An arginine on a loop of the target, an acetoacetate decarboxylase family protein from Actinomycetota, offers a positive charge beside a patch of largely hydrophobic strands. A helical minibinder of 79 residues lays its first helix across that patch and meets the arginine with a glutamate. All structures and changes in binding described here are computed, not measured.

The target sequence: MAGLTAEADGSYLVMGERVTMPVIVRKAKQAALIYLVPHAAAQRIVDPTGLRVKKLPFGKAIVTLALVDYLDNDLGTYTELGLVFMIADPEHPKATTTYIHRLPVNGEFTYRAGYGIWGFPKWVADLRVDFTDAGVTAVLDEGDDTVLSITARRGPIKVPARPMPMLAYTCDEDGVVRRTAWTTDGQQKQQLRLGGARVELGNGHPIADELRALGFPRRNLVAIFDDHMEATFGEPEIIRP

The starting binder: MTKDEAAAVFFIIGIVLQHASMEEMLEFARKLVKALRRNDDIDDETIKEVIEVFIELMEDHFDVDLSDDREAIREFLLE

Here is the predicted structure of the unmutated complex.
Amino acid sequence: MAGLTAEADGSYLVMGERVTMPVIVRKAKQAALIYLVPHAAAQRIVDPTGLRVKKLPFGKAIVTLALVDYLDNDLGTYTELGLVFMIADPEHPKATTTYIHRLPVNGEFTYRAGYGIWGFPKWVADLRVDFTDAGVTAVLDEGDDTVLSITARRGPIKVPARPMPMLAYTCDEDGVVRRTAWTTDGQQKQQLRLGGARVELGNGHPIADELRALGFPRRNLVAIFDDHMEATFGEPEIIRP
Amino acid sequence: MTKDEAAAVFFIIGIVLQHASMEEMLEFARKLVKALRRNDDIDDETIKEVIEVFIELMEDHFDVDLSDDREAIREFLLE
């Protein structure tokens, strides 16, 4: 259930364990797979939230498929796939602002904590994310059916990792919109490739249908790998009850 | 890669390097321009247009007027 109430000391009880704020990720591997999609298609997916997808020239929008392997994290170790939209936030025009639409994970505790505290749209899925020297592979299954699979290759262009504050919006089942400030940082240079990711879609699942509506499979614009991502997540703020 | 896609790459890089100095951002952009020029699908006119979009993004990001520096920036990025 979204909307857990903090204890008197500001922590949260999740499955009998105490989660203190801020939540700290001390090490993760991430591949951010960035795509340019039709703005109208992205906005139709986001419309129920009332949020506005950031509009780029030529009627385009940015969608990210994020693949994460959390190796040292207050919420435990697990893998994650994110379907994330870049949105416009007139109150924070200089911020990097996103809407997290889908966030399946392969761990029960992080599902309960993420959804309960922040309204992160997690569910426990058969999700495998495997980082190697060459890149990453990911498979999301439901029962005997593959919902989607992803491969991506590491890139030759090195990018300095810098502290990066972000705003993450979520919308829970009751339509409650929350905003969470979070910051990433990295201990190693990121690896960038123009392209290099491939997505294959299965049938009969909302995330695959949404990706298909966005025009997937489609040309990957940028793939960015971070082999030692750190992050902190702050308290959620209710924007629209 | 289309012109829209190349311009979007620079927009994304501006976000990733938002705390970088102008010098660091220019050095990175030069590497990206080299990568784009090796792509047979992208002609010289498209690269020129992408460079102009990049300069506009830098002006907005750093809140500066680069009108007097545009030619030097173009030359640096095409080196």
């Amino acid at each position: 259930m979204a909307g857990l109430t903090a204890e008197a000391d500001g922590s949260y009880l999740v499955m009998g364990e105490r989660v203190t704020m801020p939540v700290i990720v001390r090490k993760a591997k991430q591949a951010a797979l960035i795509y340019l999609v039709p703005h109208a298609a992205a906005q139709r997916i986001v419309d129920p939230t009332g949020l506005r997808v950031k509009k780029l020239p030529f009627g385009k929008a940015i969608v990210t498929l994020a693949l994460v392997d959390y190796l040292d994290n207050d919420l435990g170790t697990y893998t994650e796939l994110g379907l994330v939209f870049m949105i416009a936030d007139p109150e924070h025009p200089k911020a990097t602002t996103t809407y997290i639409h889908r966030l399946p994970v392969n761990g029960e505790f992080t599902y309960r904590a993420g959804y309960g505290i922040w309204g992160f749209p997690k569910w426990v899925a058969d999700l495998r994310v495997d980082f190697t020297d060459a890149g990453v592979t990911a498979v999301l299954d439901e029962g005997d059916d593959t919902v989607l699979s992803i491969t991506a290759r590491r890139g030759p262009i090195k990018v300095p990792a810098r502290p990066m504050p972000m705003l993450a919006y979520t919308c829970d089942e009751d339509g409650v919109v929350r905003r969470t400030a979070w910051t990433t940082d990295g201990q190693q240079k990121q690896q960038l490739r123009l392209g290099g990711a491939r997505v294959e879609l299965g049938n009969g699942h909302p995330i695959a249908d949404e990706l298909r509506a966005l025009g997937f499979p489609r040309r990957n614009l940028v793939a960015i790998f971070d082999d030692h991502m750190e992050a902190t997540f702050g308290e959620p703020e209710i924007i629209r009850p | 890669m289309t012109k829209d896609e190349a311009a979007a790459v620079f927009f994304i890089i501006g976000i990733v390097l938002q705390h970088a100095s102008m010098e660091e951002m220019l050095e990175f952009a030069r590497k990206l321009v080299k990568a784009l020029r090796r792509n047979d699908d992208i002609d010289d006119e498209t690269i020129k247009e992408v460079i102009e979009v990049f300069i506009e993004l830098m002006e907005d990001h750093f809140d500066v007027d680069l009108s007097d520096d545009r030619e030097a920036i173009r030359e640096f990025l095409l080196e």

Each mutant carries substitutions in the binder and is compared with its parent, the working design, which changes only when a mutant improves on it.

Predicted affinity after putting isoleucine in place of Ala8 and lysine in place of Leu17 stands far below that of the starting design. Ala8 rests against the target's Leu36, and Leu17 grazes its Val159 and Pro160. The mutant has no reliable placement, so crowding at position 8 and a misplaced charge at 17 are only possible explanations.

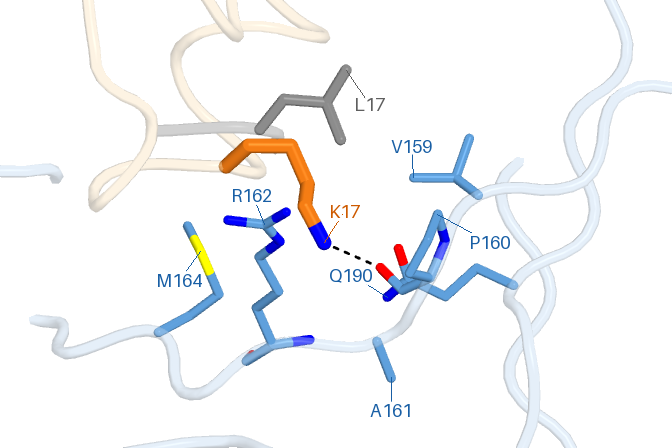
Lysine in place of Leu17 near target Val159 and Pro160, with the old side chain gray, the new orange and target residues blue. In every panel, a dashed line is a polar contact in that particular model; the text follows the consensus of the predictions, so the two can differ.

The computed effect of glutamate in place of Asp4 and methionine in place of Leu17 is about neutral. The longer acid still leans on the target's Phe58, and methionine still brushes its Val159. Both preserve the original chemistry, and neither is kept.

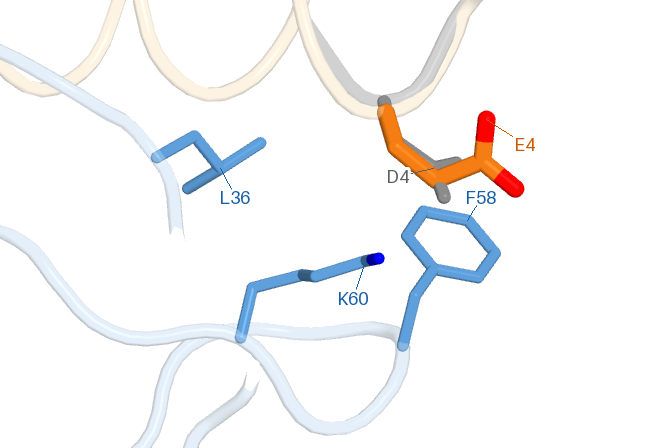
Glutamate in place of Asp4, near target Phe58 and Lys60.

The thing to know about valine in place of Leu32 and isoleucine in place of the binder's Leu36 is that they greatly strengthen the predicted interaction. On the second helix, Ile36 now presses against the target's Leu194, which leucine only skimmed, while Val32 remains in light contact. The binder's Leu17 also settles onto target Pro160. Together, these beta-branched side chains may seat the helix better. Both enter the working design.

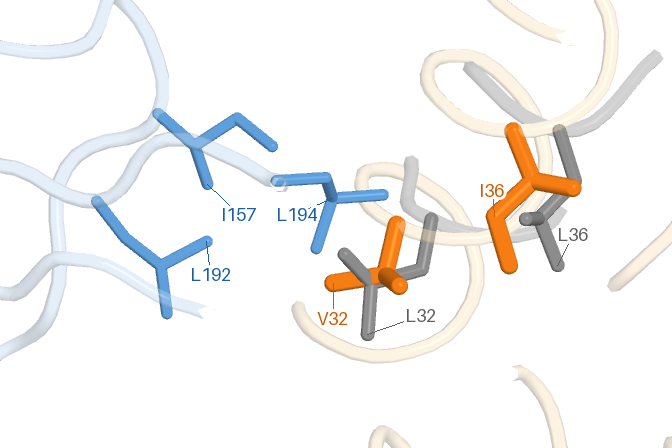
Valine in place of Leu32 and isoleucine in place of Leu36, near target Ile157 and Leu194.

Modelled affinity with tyrosine in place of Phe11 and lysine in place of His19 stands above that of the working design. Tyrosine keeps the ring's contacts with target Lys54, Leu56 and Ile62 but leaves Met86. The flexible lysine lies along target Pro163 and Pro165, which histidine hardly reached. Either substitution could be responsible, and both are kept.

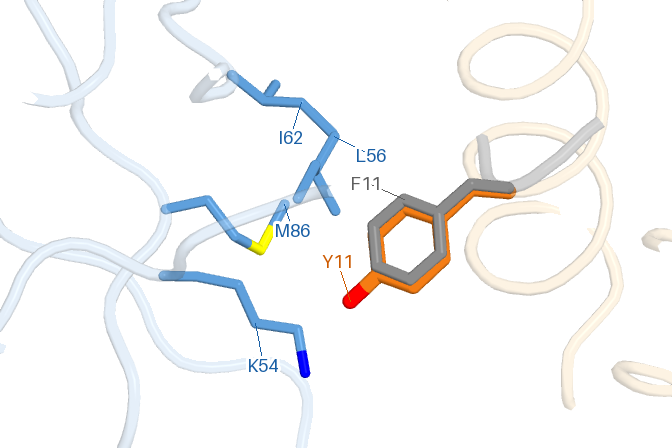
Tyrosine in place of Phe11, near target Leu56, Ile62 and Met86.

The predicted effect of valine in place of Glu5, methionine in place of Ala8 and glutamine in place of Val16 is strongly negative. These first-helix positions originally face target Leu221, Leu36 and, loosely, Ile224, respectively. No dependable complex emerges, so lost charge, added bulk and new polarity all remain suspects.

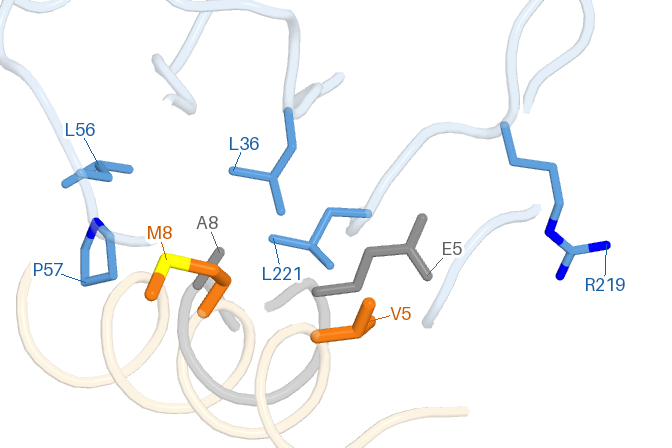
Methionine in place of Ala8 and valine in place of Glu5, near target Leu36 and Leu221.

Tryptophan in place of both Ala20 and Phe28 sharply weakens the modelled interaction. Ala20 only skims target Arg162, but Phe28 fits against the target's Ile157, Lys158, Val159 and Leu192. A larger ring may not fit there, although the mutant's position is too uncertain to tell.

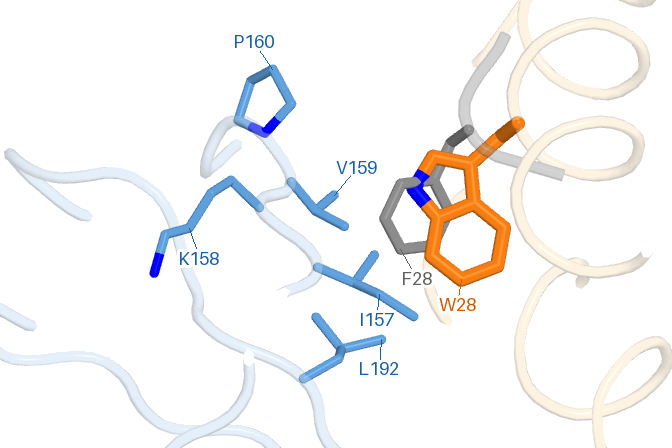
Tryptophan in place of Phe28, near target Ile157, Val159 and Leu192.

Expected affinity with methionine in place of Glu24 and arginine in place of Lys31 falls far below that of the working design. Glu24 forms a salt bridge with target Arg162, whereas uncharged methionine merely grazes target Pro160. Position 31 makes little contact either way, so the lost bridge is the likelier cause.

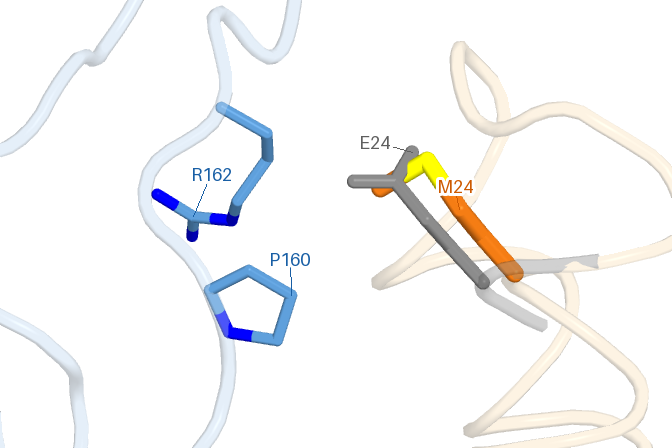
Methionine in place of Glu24, near target Pro160 and Arg162.

The effect of valine in place of Ala7, glycine in place of Ala8 and asparagine in place of Ala20 on predicted binding is positive. Valine gains a contact with target Pro57, while glycine eases off target Leu36. Asn20 hydrogen-bonds to the target's Pro160 backbone and lies more closely against its Arg162. The binder's Lys3 and Asp4 gain contacts as Tyr11 and Ile15 lose some, suggesting that the helix shifts. All three substitutions are carried forward.

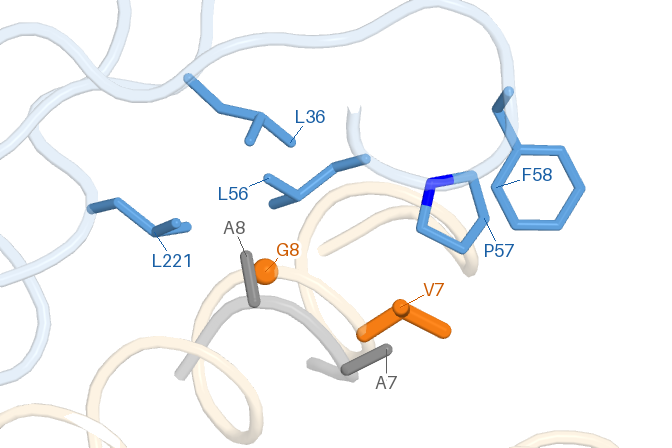
Glycine in place of Ala8 and valine in place of Ala7, near target Leu36 and Pro57.

What matters about phenylalanine in place of Leu17 and methionine in place of Gln18 is that they greatly weaken the computed interaction. The ring trades target Pro160 and Ala161 for Val159. Methionine stays against target Met164 but loses glutamine's hydrogen bond to target Thr96. Either change could loosen the hold on these loops.

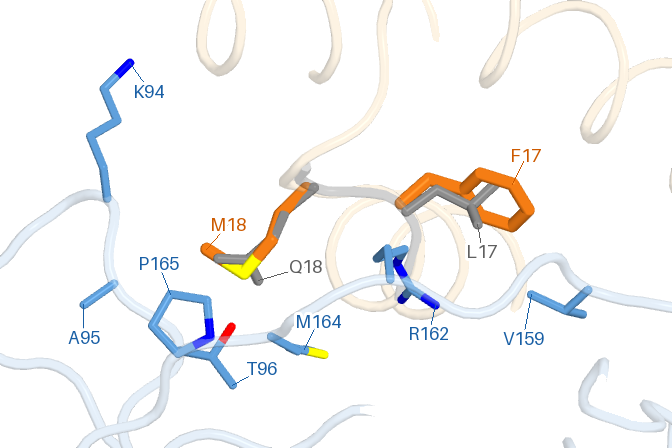
Methionine in place of Gln18 and phenylalanine in place of Leu17, near target Thr96, Val159 and Met164.

Predicted affinity with lysine in place of Gln18 and tyrosine in place of Val53 stands roughly level with that of the working design. Lysine preserves the hydrogen bond to target Thr96 and adds one to the target's Lys94 backbone. Tyr53 reaches target Pro57 as the binder's Tyr11 leaves it. Gains and losses seem to cancel, and the working design stays.

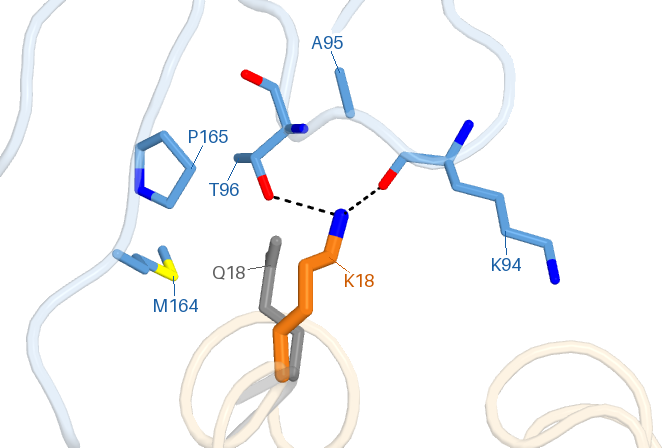
Lysine in place of Gln18, near target Lys94 and Thr96.

The modelled effect of glycine in place of Glu5 and asparagine in place of both Gly8 and Leu17 is severely negative. This removes the acid paired with target Arg219, adds a side chain near target Leu36 and makes the partner of target Pro160 polar. Without a trustworthy arrangement of the complex, the cause remains open.

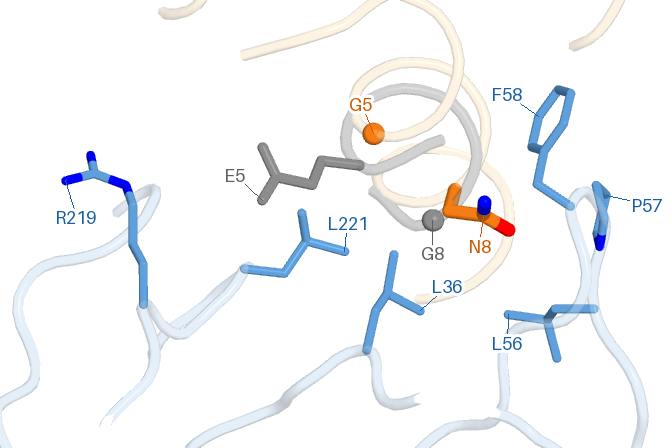
Asparagine in place of Gly8 and glycine in place of Glu5, near target Leu36 and Arg219.

Isoleucine in place of Val16 and glutamine in place of Asn39 leave the predicted interaction essentially alone. Isoleucine meets target Ile224 as valine does. Gln39 gains a hydrogen bond to target Arg219, but the binder's Asp40 loses its salt bridge to that arginine, perhaps an even exchange. Neither substitution is adopted.

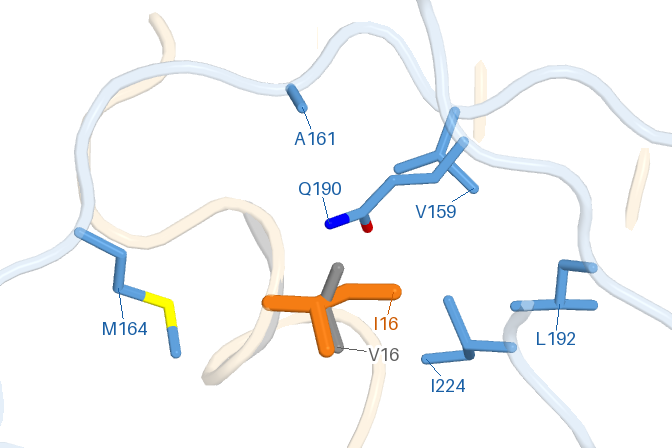
Isoleucine in place of Val16, near target Ile224.

Computed affinity with histidine in place of Tyr11 and glutamine in place of Asp63 about matches that of the working design, which is retained. The smaller ring still covers target Leu56 and Pro57. Glutamine gives up the salt bridge to target Lys94, suggesting that this pairing is dispensable.

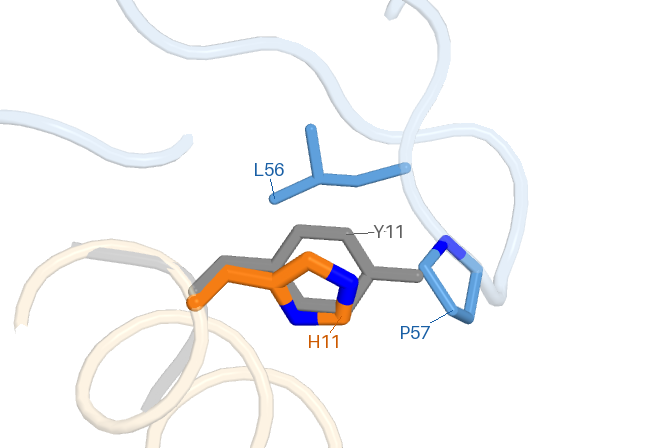
Histidine in place of Tyr11, near target Leu56 and Pro57.

The expected effect of leucine in place of Glu5, glutamate in place of Asp40 and asparagine in place of Asp60 is strongly negative. Glu5 and Asp40 both pair with target Arg219, and Asp60's backbone hydrogen-bonds to target Lys94. Disturbing both of the arginine's partners may be costly, but the mutant cannot be placed with confidence.

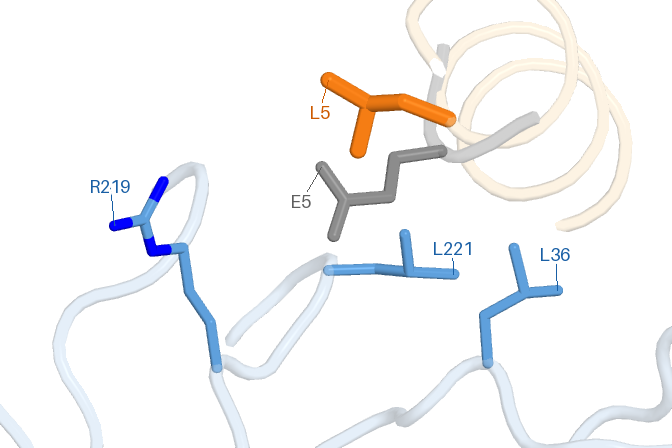
Leucine in place of Glu5, near target Arg219 and Leu221.

The thing to know about arginine in place of Gln18, tyrosine in place of Asp60 and glutamate in place of Asp63 is that they greatly weaken the predicted interaction. Arginine bonds to the target's backbone at Pro93 and Lys94 instead of to Thr96, while positions 60 and 63 let go of Lys94. The new bonds apparently cannot repay those losses.

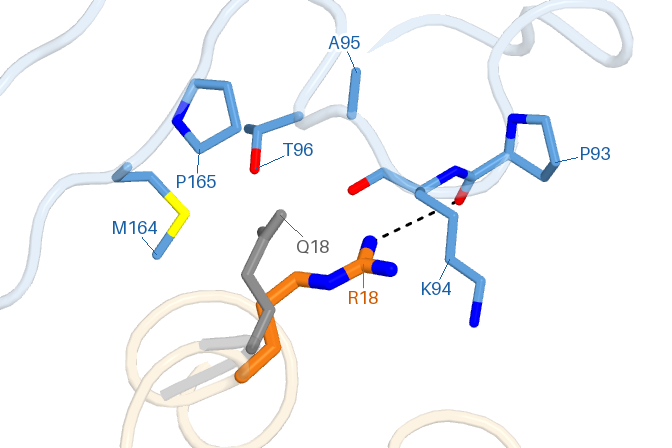
Arginine in place of Gln18, near target Pro93, Lys94 and Thr96.

Modelled affinity with isoleucine in place of Val9, glutamine in place of Asn39 and serine in place of Ala72 stands about level with that of the working design. Isoleucine retains contact with target Leu194 and Leu221, and position 72 stays off the interface. Gln39 adds hydrogen bonds to the target's Arg219 and Leu194 backbone, with no evident net benefit. None is kept.

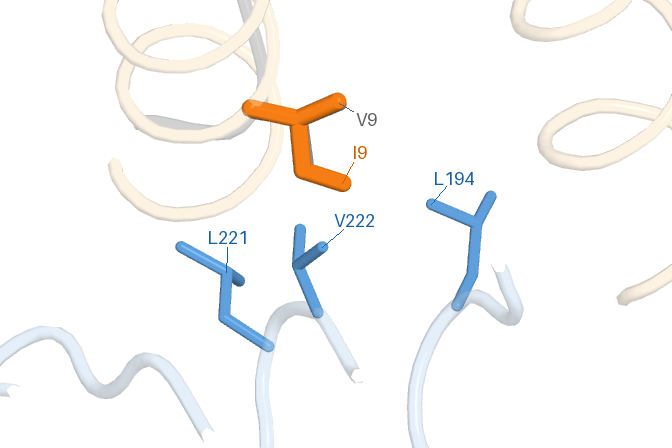
Isoleucine in place of Val9, near target Leu194 and Leu221.

The predicted effect of phenylalanine in place of both Leu17 and Gln18, with glutamate in place of Asp60, is heavily negative. Phe17 moves to target Val159 and Ile224, and Phe18 to target Pro160 and Arg162. Hydrogen bonds from positions 18 and 60 to target Thr96 and Lys94 disappear, and aromatic packing seems a poor replacement.

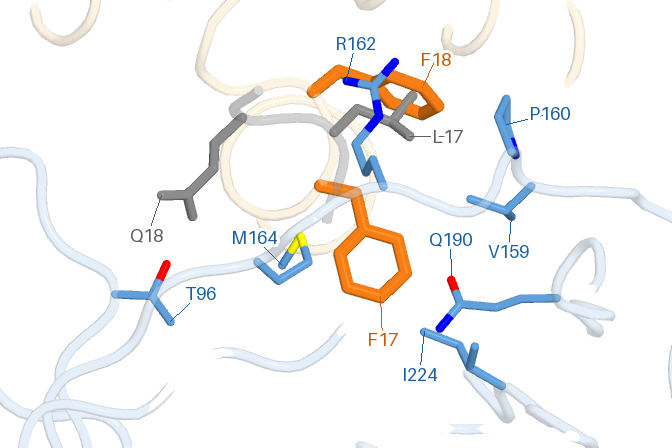
Phenylalanine in place of Leu17 and Gln18, near target Thr96, Val159 and Pro160.

The best design overall carries Val7, Gly8, Tyr11, Lys19, Asn20, Val32 and Ile36. Its interface is modelled with confidence, and it is predicted to bind far better than the start.

Its sequence: MTKDEAVGVFYIIGIVLQKNSMEEMLEFARKVVKAIRRNDDIDDETIKEVIEVFIELMEDHFDVDLSDDREAIREFLLE

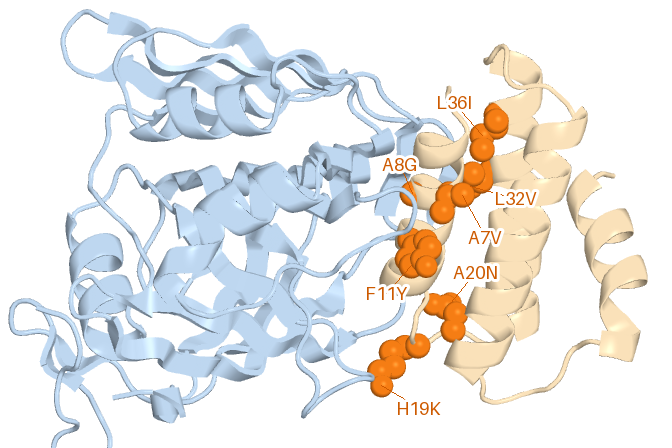
The final complex, with the target pale blue, the binder pale orange and side chains that differ from the start as orange spheres.

For this target, the predictions favor a hydrophobic center bordered by polar anchors. The binder's Val9, Ile12, Ile15 and Val16 cover the target's strands, Phe28 fits against its Ile157 and Val159, and beta-branched Val32 and Ile36 meet its Leu194. Val7 and a ring at position 11 suit the loop around target Pro57. At the edges, the favored designs keep acids at positions 5 and 24 for target Arg219 and Arg162, and glutamine or lysine at 18 to hydrogen-bond with target Thr96. The binder's Lys19 and Asn20 follow the target from Pro160 to Pro165.

The predictions discourage anything larger than alanine at position 8, polar or aromatic replacements for Leu17, paired tryptophans at 20 and 28, and loss of the anchors at 5, 18 or 24. Because every mutant combines substitutions, each of these preferences remains an inference.